User: What is the target, and where does the binder sit?

Target: MSTLHIINKQLPAQGLSACLRVMRPGDAILLIEDGVYLCATEPIAALPDTVHCHVLQEDLQARGLALPVAADNCQMVNYTGFVTLVCSHSRSLGWC

Starting binder: QEIPVFTIDFGGIRVRLFRRDDGSSRLELEQTLGGKRRIRSLSRSTARILLRLFRRAFRAQSPDSDYSFEEFRRQ

The two are predicted to dock like this:
Amino acid sequence: MSTLHIINKQLPAQGLSACLRVMRPGDAILLIEDGVYLCATEPIAALPDTVHCHVLQEDLQARGLALPVAADNCQMVNYTGFVTLVCSHSRSLGWC
Amino acid sequence: QEIPVFTIDFGGIRVRLFRRDDGSSRLELEQTLGGKRRIRSLSRSTARILLRLFRRAFRAQSPDSDYSFEEFRRQ
Repeated sequence: MSTLHIINKQLPAQGLSACLRVMRPGDAILLIEDGVYLCATEPIAALPDTVHCHVLQEDLQARGLALPVAADNCQMVNYTGFVTLVCSHSRSLGWC
Repeated sequence: QEIPVFTIDFGGIRVRLFRRDDGSSRLELEQTLGGKRRIRSLSRSTARILLRLFRRAFRAQSPDSDYSFEEFRRQ
């Protein structure tokens, strides 16, 4: 059983920590909408290297953002990648 | 019971969303080749997020996005 954690807004530090605490091996994070700021303008180095983080390219582009070089633990995905992520995890959980 | 909300085709996957009486949703993801079908149970808040994103994905991928959505609503 694996969960895709979907974050669609900027979370305070406590909120991101809460998400990380409930993650299990095989879980992933998908950043969409305003959640993309967590990887583009916030310190991503707070994410453990074992956490798979994905960010929707379309939402970065809509905001004029790019992934910083230091964001090695986040990968861009497009809409096709989003659908693949939903298919490859047995649950989806939104953090709103 | 379950009320159909939408059906879209995207990237070889047919996506169906149904709303339940308890406010939760059932998401169906079916590969059009091979017929493998995946079912997800979603809270109301998760379903709202996914619905919004699937609609965006559908419209960006296909110039016929309104056509497919209109067929589902009429059927």

Expert: The target is TusB, a sulfurtransferase complex subunit from a Pseudomonadales bacterium. Its site includes the helix from Tyr79 to Cys87, the loop and strand that follow, and nearby Ile6, Ile32, Glu33 and Asp59. A 75-residue minibinder covers it with a helix and several strands. Every structure and outcome here is predicted, with no binding measurements behind it. Each variant carries substitutions in the binder and is compared with the parent sequence, the best design so far.

User: Will the target be bound less tightly after Arg40Glu + Leu53Ala?

Expert: Yes, much less tightly, by prediction. On a binder strand, Arg40 hydrogen-bonds to the target backbone at Cys87 and His89; glutamate trades these bonds for one at Ser92. In the binder helix, Leu53 rests against target Ile32, Tyr79 and Phe82, while alanine reaches only Phe82. Either change could be responsible.

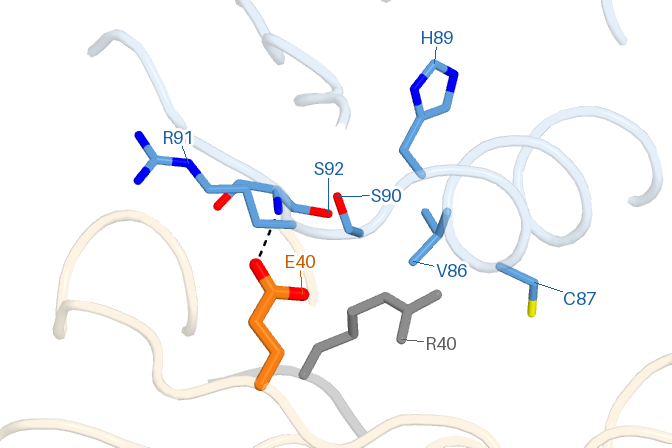
Arg40Glu beside target Cys87, His89 and Ser92, with the old side chain gray, the new one orange and target residues blue. Only one of the repeated predictions is pictured each time, with dashes for its possible hydrogen bonds; the discussion ignores those that don't recur across predictions.

User: Give a verdict on Leu29Trp + Leu53Ile: tighter, looser, or the same?

Expert: Far looser in the model. Tryptophan bonds to the target's Cys87 backbone but gives up leucine's contact with Val86, and binder Arg38 loses Cys87. Ile53 keeps the old contacts and adds target Glu33 and Leu56, so touching more residues does not guarantee a better fit.

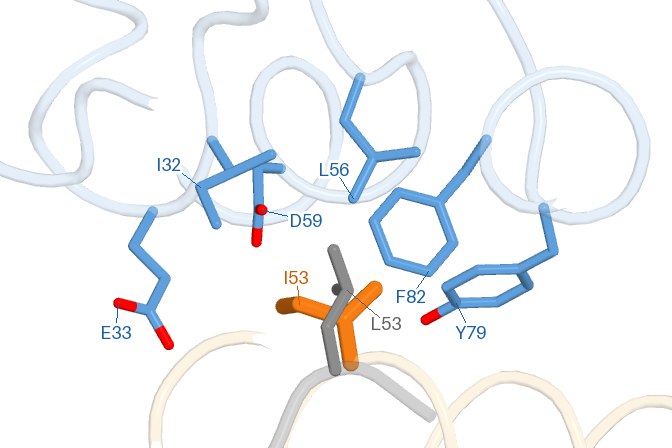
Leu53Ile with target Ile32, Glu33, Leu56, Tyr79 and Phe82.

User: Suppose someone swaps in Arg38Tyr + Ala57Gln. Is that an upgrade?

Expert: No, a steep predicted downgrade, with no reliable placement of the binder. In the parent sequence, strand residue Arg38 bonds to the target's Cys87 backbone, and helix residue Ala57 lies against target Tyr79. Glutamine might crowd that spot, but the new contacts are unknown.

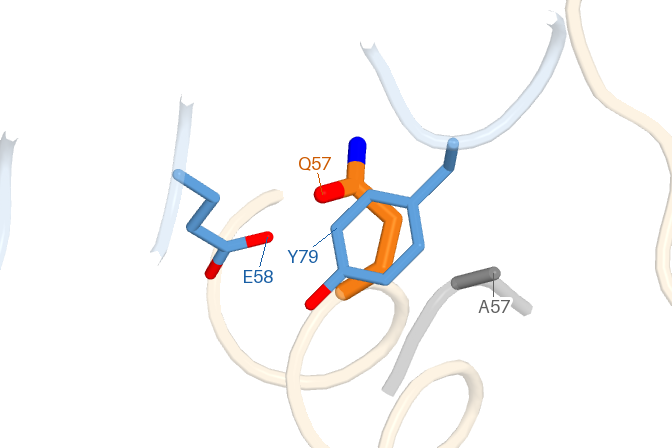
Ala57Gln near target Glu58 and Tyr79.

User: Which binds more tightly, Leu27Tyr + Leu53Ser + Ala60Leu or the parent sequence?

Expert: The parent sequence, by a wide predicted margin. Small, polar Ser53 replaces leucine's hydrophobic packing with a backbone hydrogen bond to target Tyr79. Leu60 loses alanine's contact with that ring, and Tyr27 finds no lasting partner. The binder shifts, and its Phe10 leaves target Thr80 and Val83.

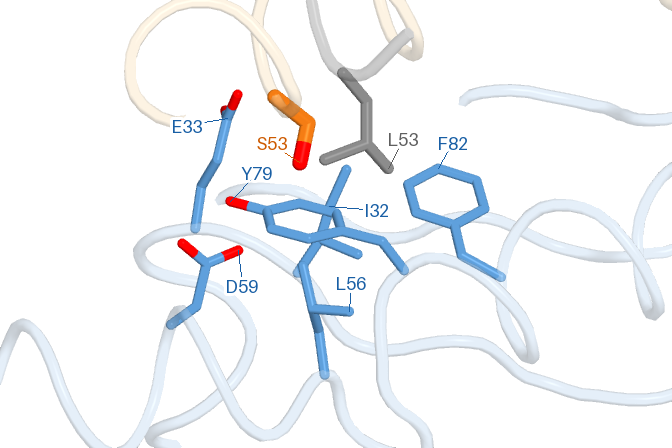
Leu53Ser among target Ile32, Tyr79 and Phe82.

User: Does Arg40Lys + Leu50Asn represent an improvement?

Expert: No, a large predicted regression. Lysine still bonds to the target backbone, now at Val86 and His89. Asn50, in the binder helix, bonds to target Ser92 but abandons leucine's packing against Ile6 and Phe82. An amide is probably a poor match for that oily patch, though its effect is not isolated.

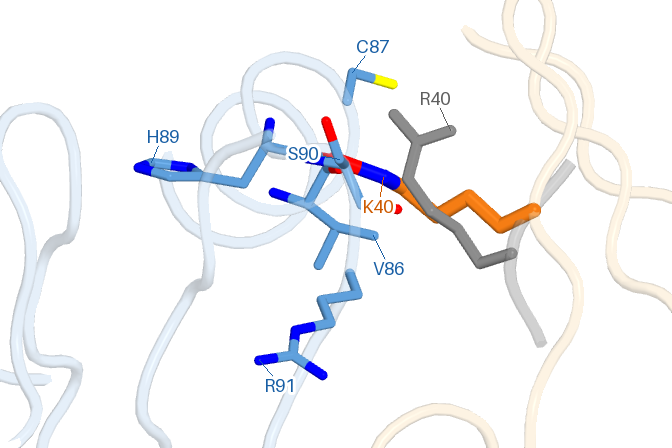
Arg40Lys beside target Val86, Cys87 and His89.

User: Classify binding after Arg56Leu + Ala57Pro as increased, decreased, or unchanged.

Expert: Sharply decreased in the prediction, which settles on no convincing complex. Binder Arg56 forms a salt bridge with target Asp59 and both bonds to and leans on Tyr79. Leucine can supply neither polar interaction, and proline may distort the helix where Ala57 meets the same tyrosine.

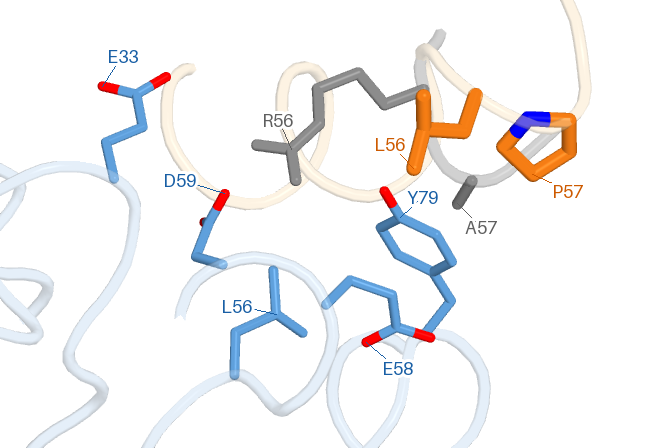
Arg56Leu + Ala57Pro near target Asp59 and Tyr79, with the variant laid onto the parent's pose.

User: Will the target be bound less tightly after Ile49Tyr + Ala60Gly?

Expert: Yes, binding is expected to be far weaker, and the binder's position becomes uncertain. In the parent's helix, Ile49 touches target Asn8 and Cys96, and Ala60 touches Tyr79. Tyrosine may be too bulky, while glycine removes a methyl group and tends to destabilize helices.

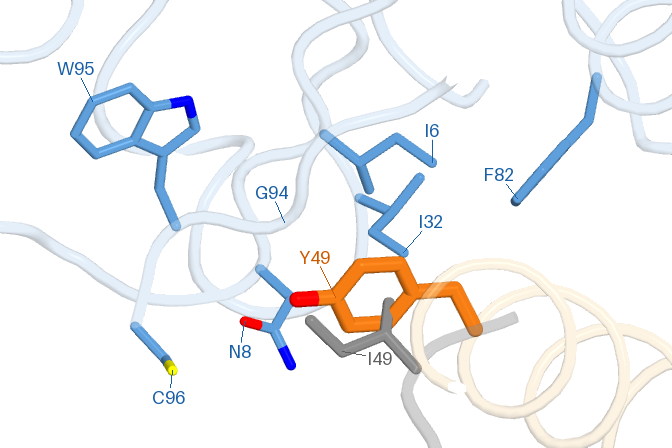
Ile49Tyr near target Asn8 and Cys96.

User: What is the verdict on Leu53Pro + Phe54Met?

Expert: Much looser, as modelled. Methionine preserves phenylalanine's contacts with target Phe82 and Val83, but proline keeps only Phe82, losing Ile32 and Tyr79. Proline also lacks the backbone NH that a helix relies on, making it the likelier cause.

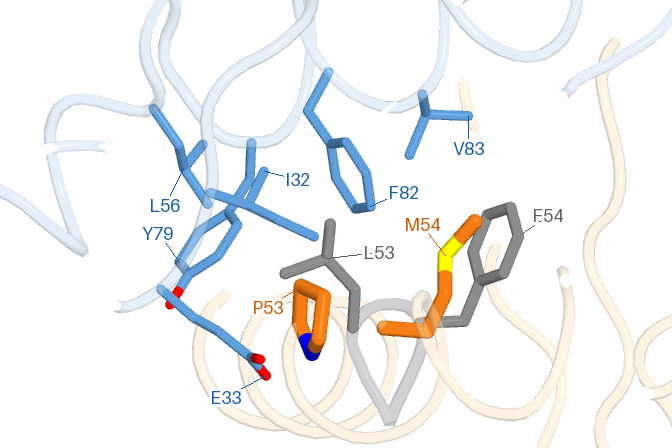
Leu53Pro + Phe54Met facing target Ile32, Tyr79, Phe82 and Val83.

User: Would swapping in Phe10Met + Arg38Ala be an upgrade?

Expert: No, a predicted downgrade. From the binder's first strand, Phe10 spans target Tyr79, Thr80 and Val83; the narrower methionine touches only Val83. Alanine is too short to replace arginine at target Cys87. Binder Ile13 picks up that cysteine, apparently without making up the loss.

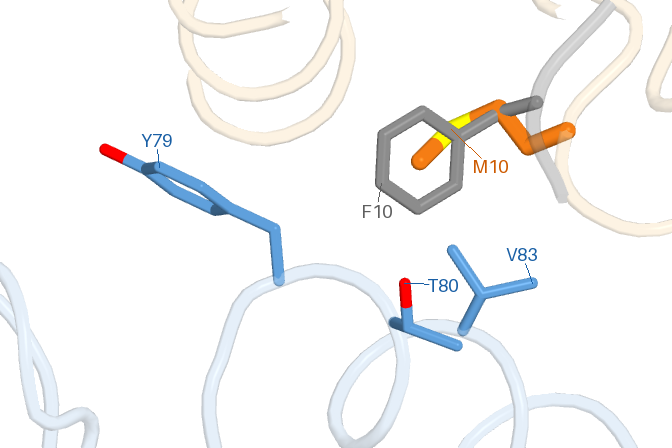
Phe10Met against target Tyr79, Thr80 and Val83.

User: Compare Ile13Arg + Arg52Gln with the parent sequence: which binds more tightly?

Expert: The parent sequence is strongly favored in the prediction, and the variant has no dependable docking position. Neutral glutamine cannot reproduce the salt bridge from binder Arg52 to target Glu33. Ile13 only grazes target Val83 and Cys87, but arginine would bring charge to that nonpolar surface.

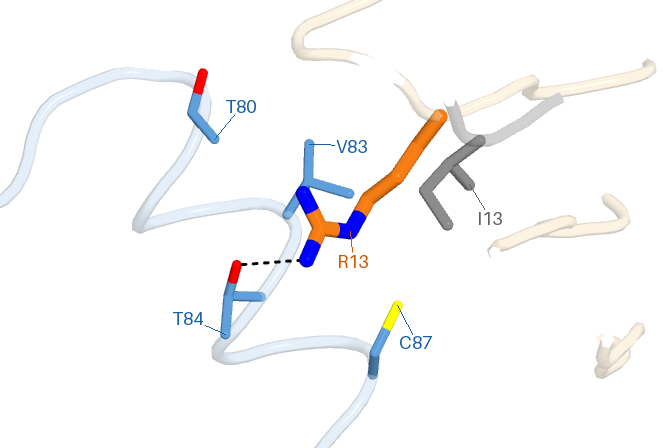
Ile13Arg near target Val83 and Cys87.

User: Is Gly11Gln + Arg16Ser an improvement?

Expert: Yes, a predicted improvement, and this variant becomes the parent sequence. Gly11, in a binder loop, has no stable contact, whereas glutamine reaches target Thr80, lying against it and forming a hydrogen bond. An amide suits threonine's hydroxyl, so this plausibly explains the gain. Position 16 stays off the interface, although an indirect contribution is possible.

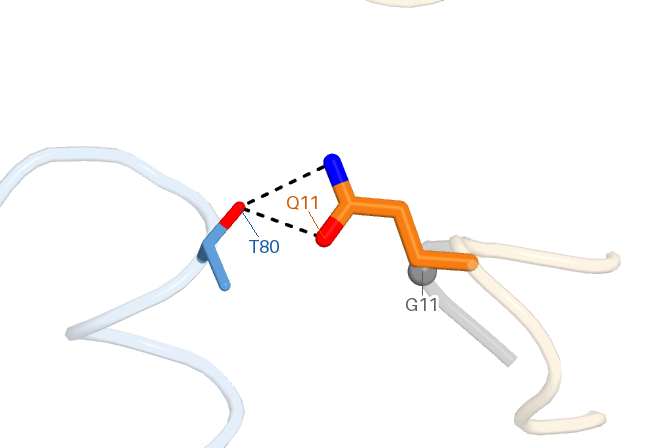
Gly11Gln beside target Thr80.

User: How would you classify binding after Phe10Met + Leu27Ile + Arg38Lys?

Expert: Greatly decreased, according to the model. Lysine retains arginine's contacts with target Cys87, though binder Arg40 loses its bond there. Ile27 gives up a marginal contact with target Val86. Methionine again loses target Tyr79 and Thr80, suggesting that a broad ring fits position 10 better.

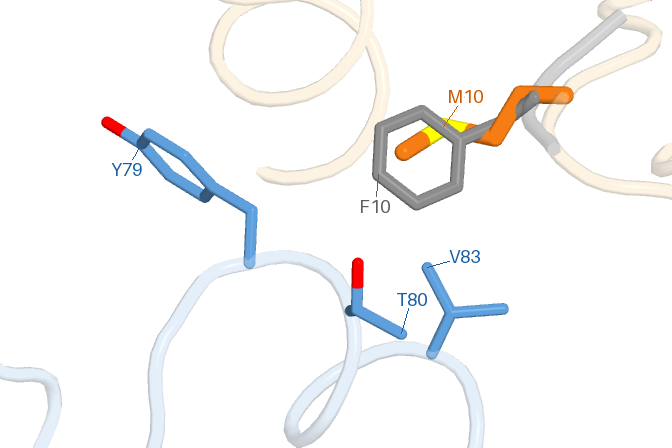
Phe10Met with target Tyr79, Thr80 and Val83.

User: Will the target be held less tightly after Leu27Gln + Arg40Ala + Phe54Tyr?

Expert: Yes, far less tightly in the prediction. Ala40 merely touches target Cys87, without arginine's backbone bonds, and Gln27 makes no lasting contact. Tyr54 meets target Tyr79 instead of Phe82 and Val83, perhaps because its hydroxyl suits that hydrophobic surface poorly. The binder moves, breaking its Gln11 bond to target Thr80.

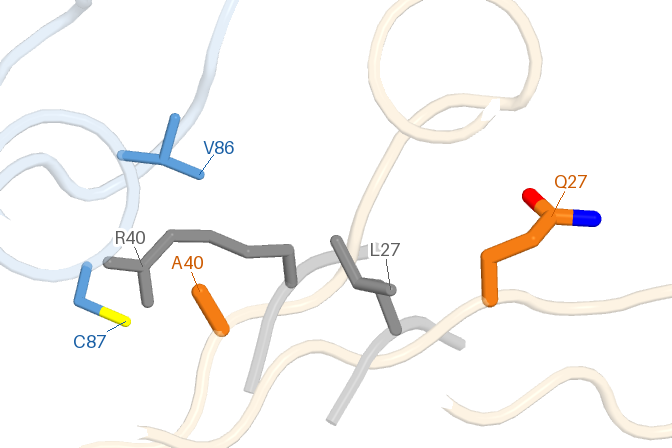
Arg40Ala + Leu27Gln near target Val86 and Cys87, with the old binder laid onto the new pose.

User: Tighter, looser, or the same with Thr46Ser + Leu53Ile + Phe54Val?

Expert: Predicted to be much looser, with no trustworthy binding arrangement. In the parent's helix, Thr46 sits against target Ser92 and Leu93 and bonds to the Gly94 backbone; serine keeps the hydroxyl but drops a methyl. Isoleucine and valine branch near the backbone, which may strain the helix, and valine offers target Phe82 and Val83 less surface.

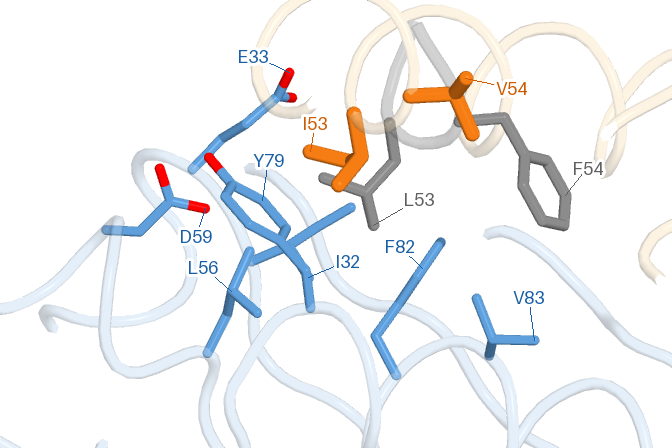
Leu53Ile + Phe54Val facing target Ile32, Phe82 and Val83.

User: Suppose Leu42Gln + Ser45Val goes in. Is that an upgrade?

Expert: No, a major predicted downgrade. Both positions are peripheral before and after, with 42 brushing target Ser92 and 45 brushing Cys96. Their own contacts do not explain the result. Elsewhere, binder Phe10 loses target Tyr79 and Thr80, hinting at an indirect disturbance.

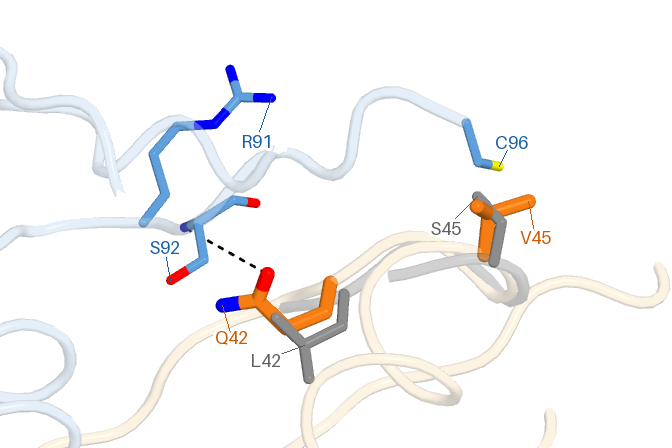
Leu42Gln + Ser45Val near target Arg91, Ser92 and Cys96.

User: Which binds more tightly, the parent sequence or Leu50Ala + Arg52His + Phe54Tyr?

Expert: The parent sequence, by far, in the model; the variant cannot be placed with confidence. Alanine probably leaves a gap over target Ile6 and Phe82, and histidine is shorter than arginine and mostly uncharged, a weak partner for target Glu33. Tyrosine adds a hydroxyl near nonpolar target Phe82 and Val83.

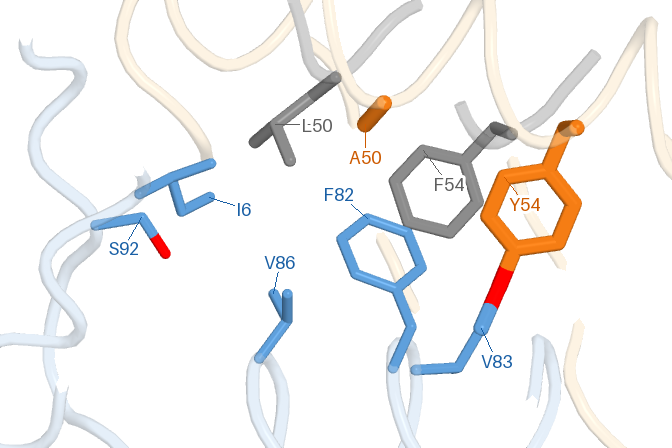
Leu50Ala + Phe54Tyr near target Ile6, Phe82 and Val83.

User: Does Asp9Leu + Arg40Gln + Pro63Met improve binding?

Expert: Yes, the prediction improves, and these substitutions are kept. Arg40 bonds to the target backbone at Cys87, His89 and Ser90. Glutamine instead bonds to it at Val86, His89 and Ser92, also bonds to Ser92's side chain, and rests against Ser90 and Arg91. Binder Phe54 gains target Val86.

An amide both donates and accepts hydrogen bonds, which may suit this exposed backbone better than the arginine, glutamate, lysine or alanine seen here earlier. Positions 9 and 63 have no steady target contact before or after, but could still contribute.

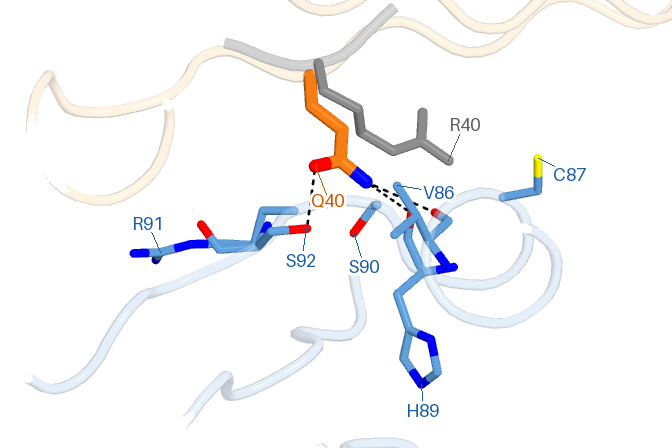
Arg40Gln beside target Val86, His89, Ser90, Arg91 and Ser92.

User: Which design is best overall?

Expert: The one carrying Asp9Leu + Gly11Gln + Arg16Ser + Arg40Gln + Pro63Met. It is predicted to bind far better than the starting binder, with a confidently modelled interface.

Final binder: QEIPVFTILFQGIRVSLFRRDDGSSRLELEQTLGGKRRIQSLSRSTARILLRLFRRAFRAQSMDSDYSFEEFRRQ

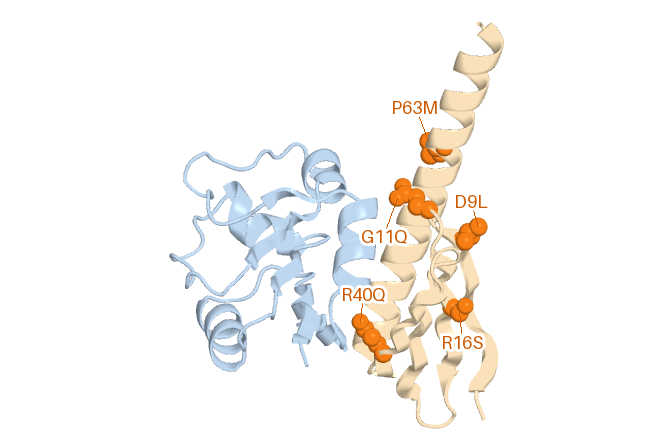
The final complex, with the target pale blue, the binder pale orange and side chains that differ from the start as orange spheres.

User: What does this target want from a binder?

Expert: The predictions favor a hydrophobic center: binder Leu50, Leu53 and Phe54 over target Ile6, Ile32, Phe82 and Val83, with binder Leu29 on target Val86 and Cys87. Target Tyr79 is covered by the binder's aromatic Phe10 and small Ala57 and Ala60.

Around that center, they favor matched polar partners. Binder Arg52 and Arg56 pair with target Glu33 and Asp59, while binder Arg38 and Thr46 bond to the target backbone at Cys87 and Gly94. The gains come with glutamine at binder position 11, reaching target Thr80, and at 40, bridging the target backbone from Val86 to Ser92.

They disfavor shrinking the central side chains or making them polar, removing the salt bridges, putting proline or glycine in the contact helix, and adding bulk at its small residues. Since every variant combines substitutions, these preferences for individual positions remain inferences.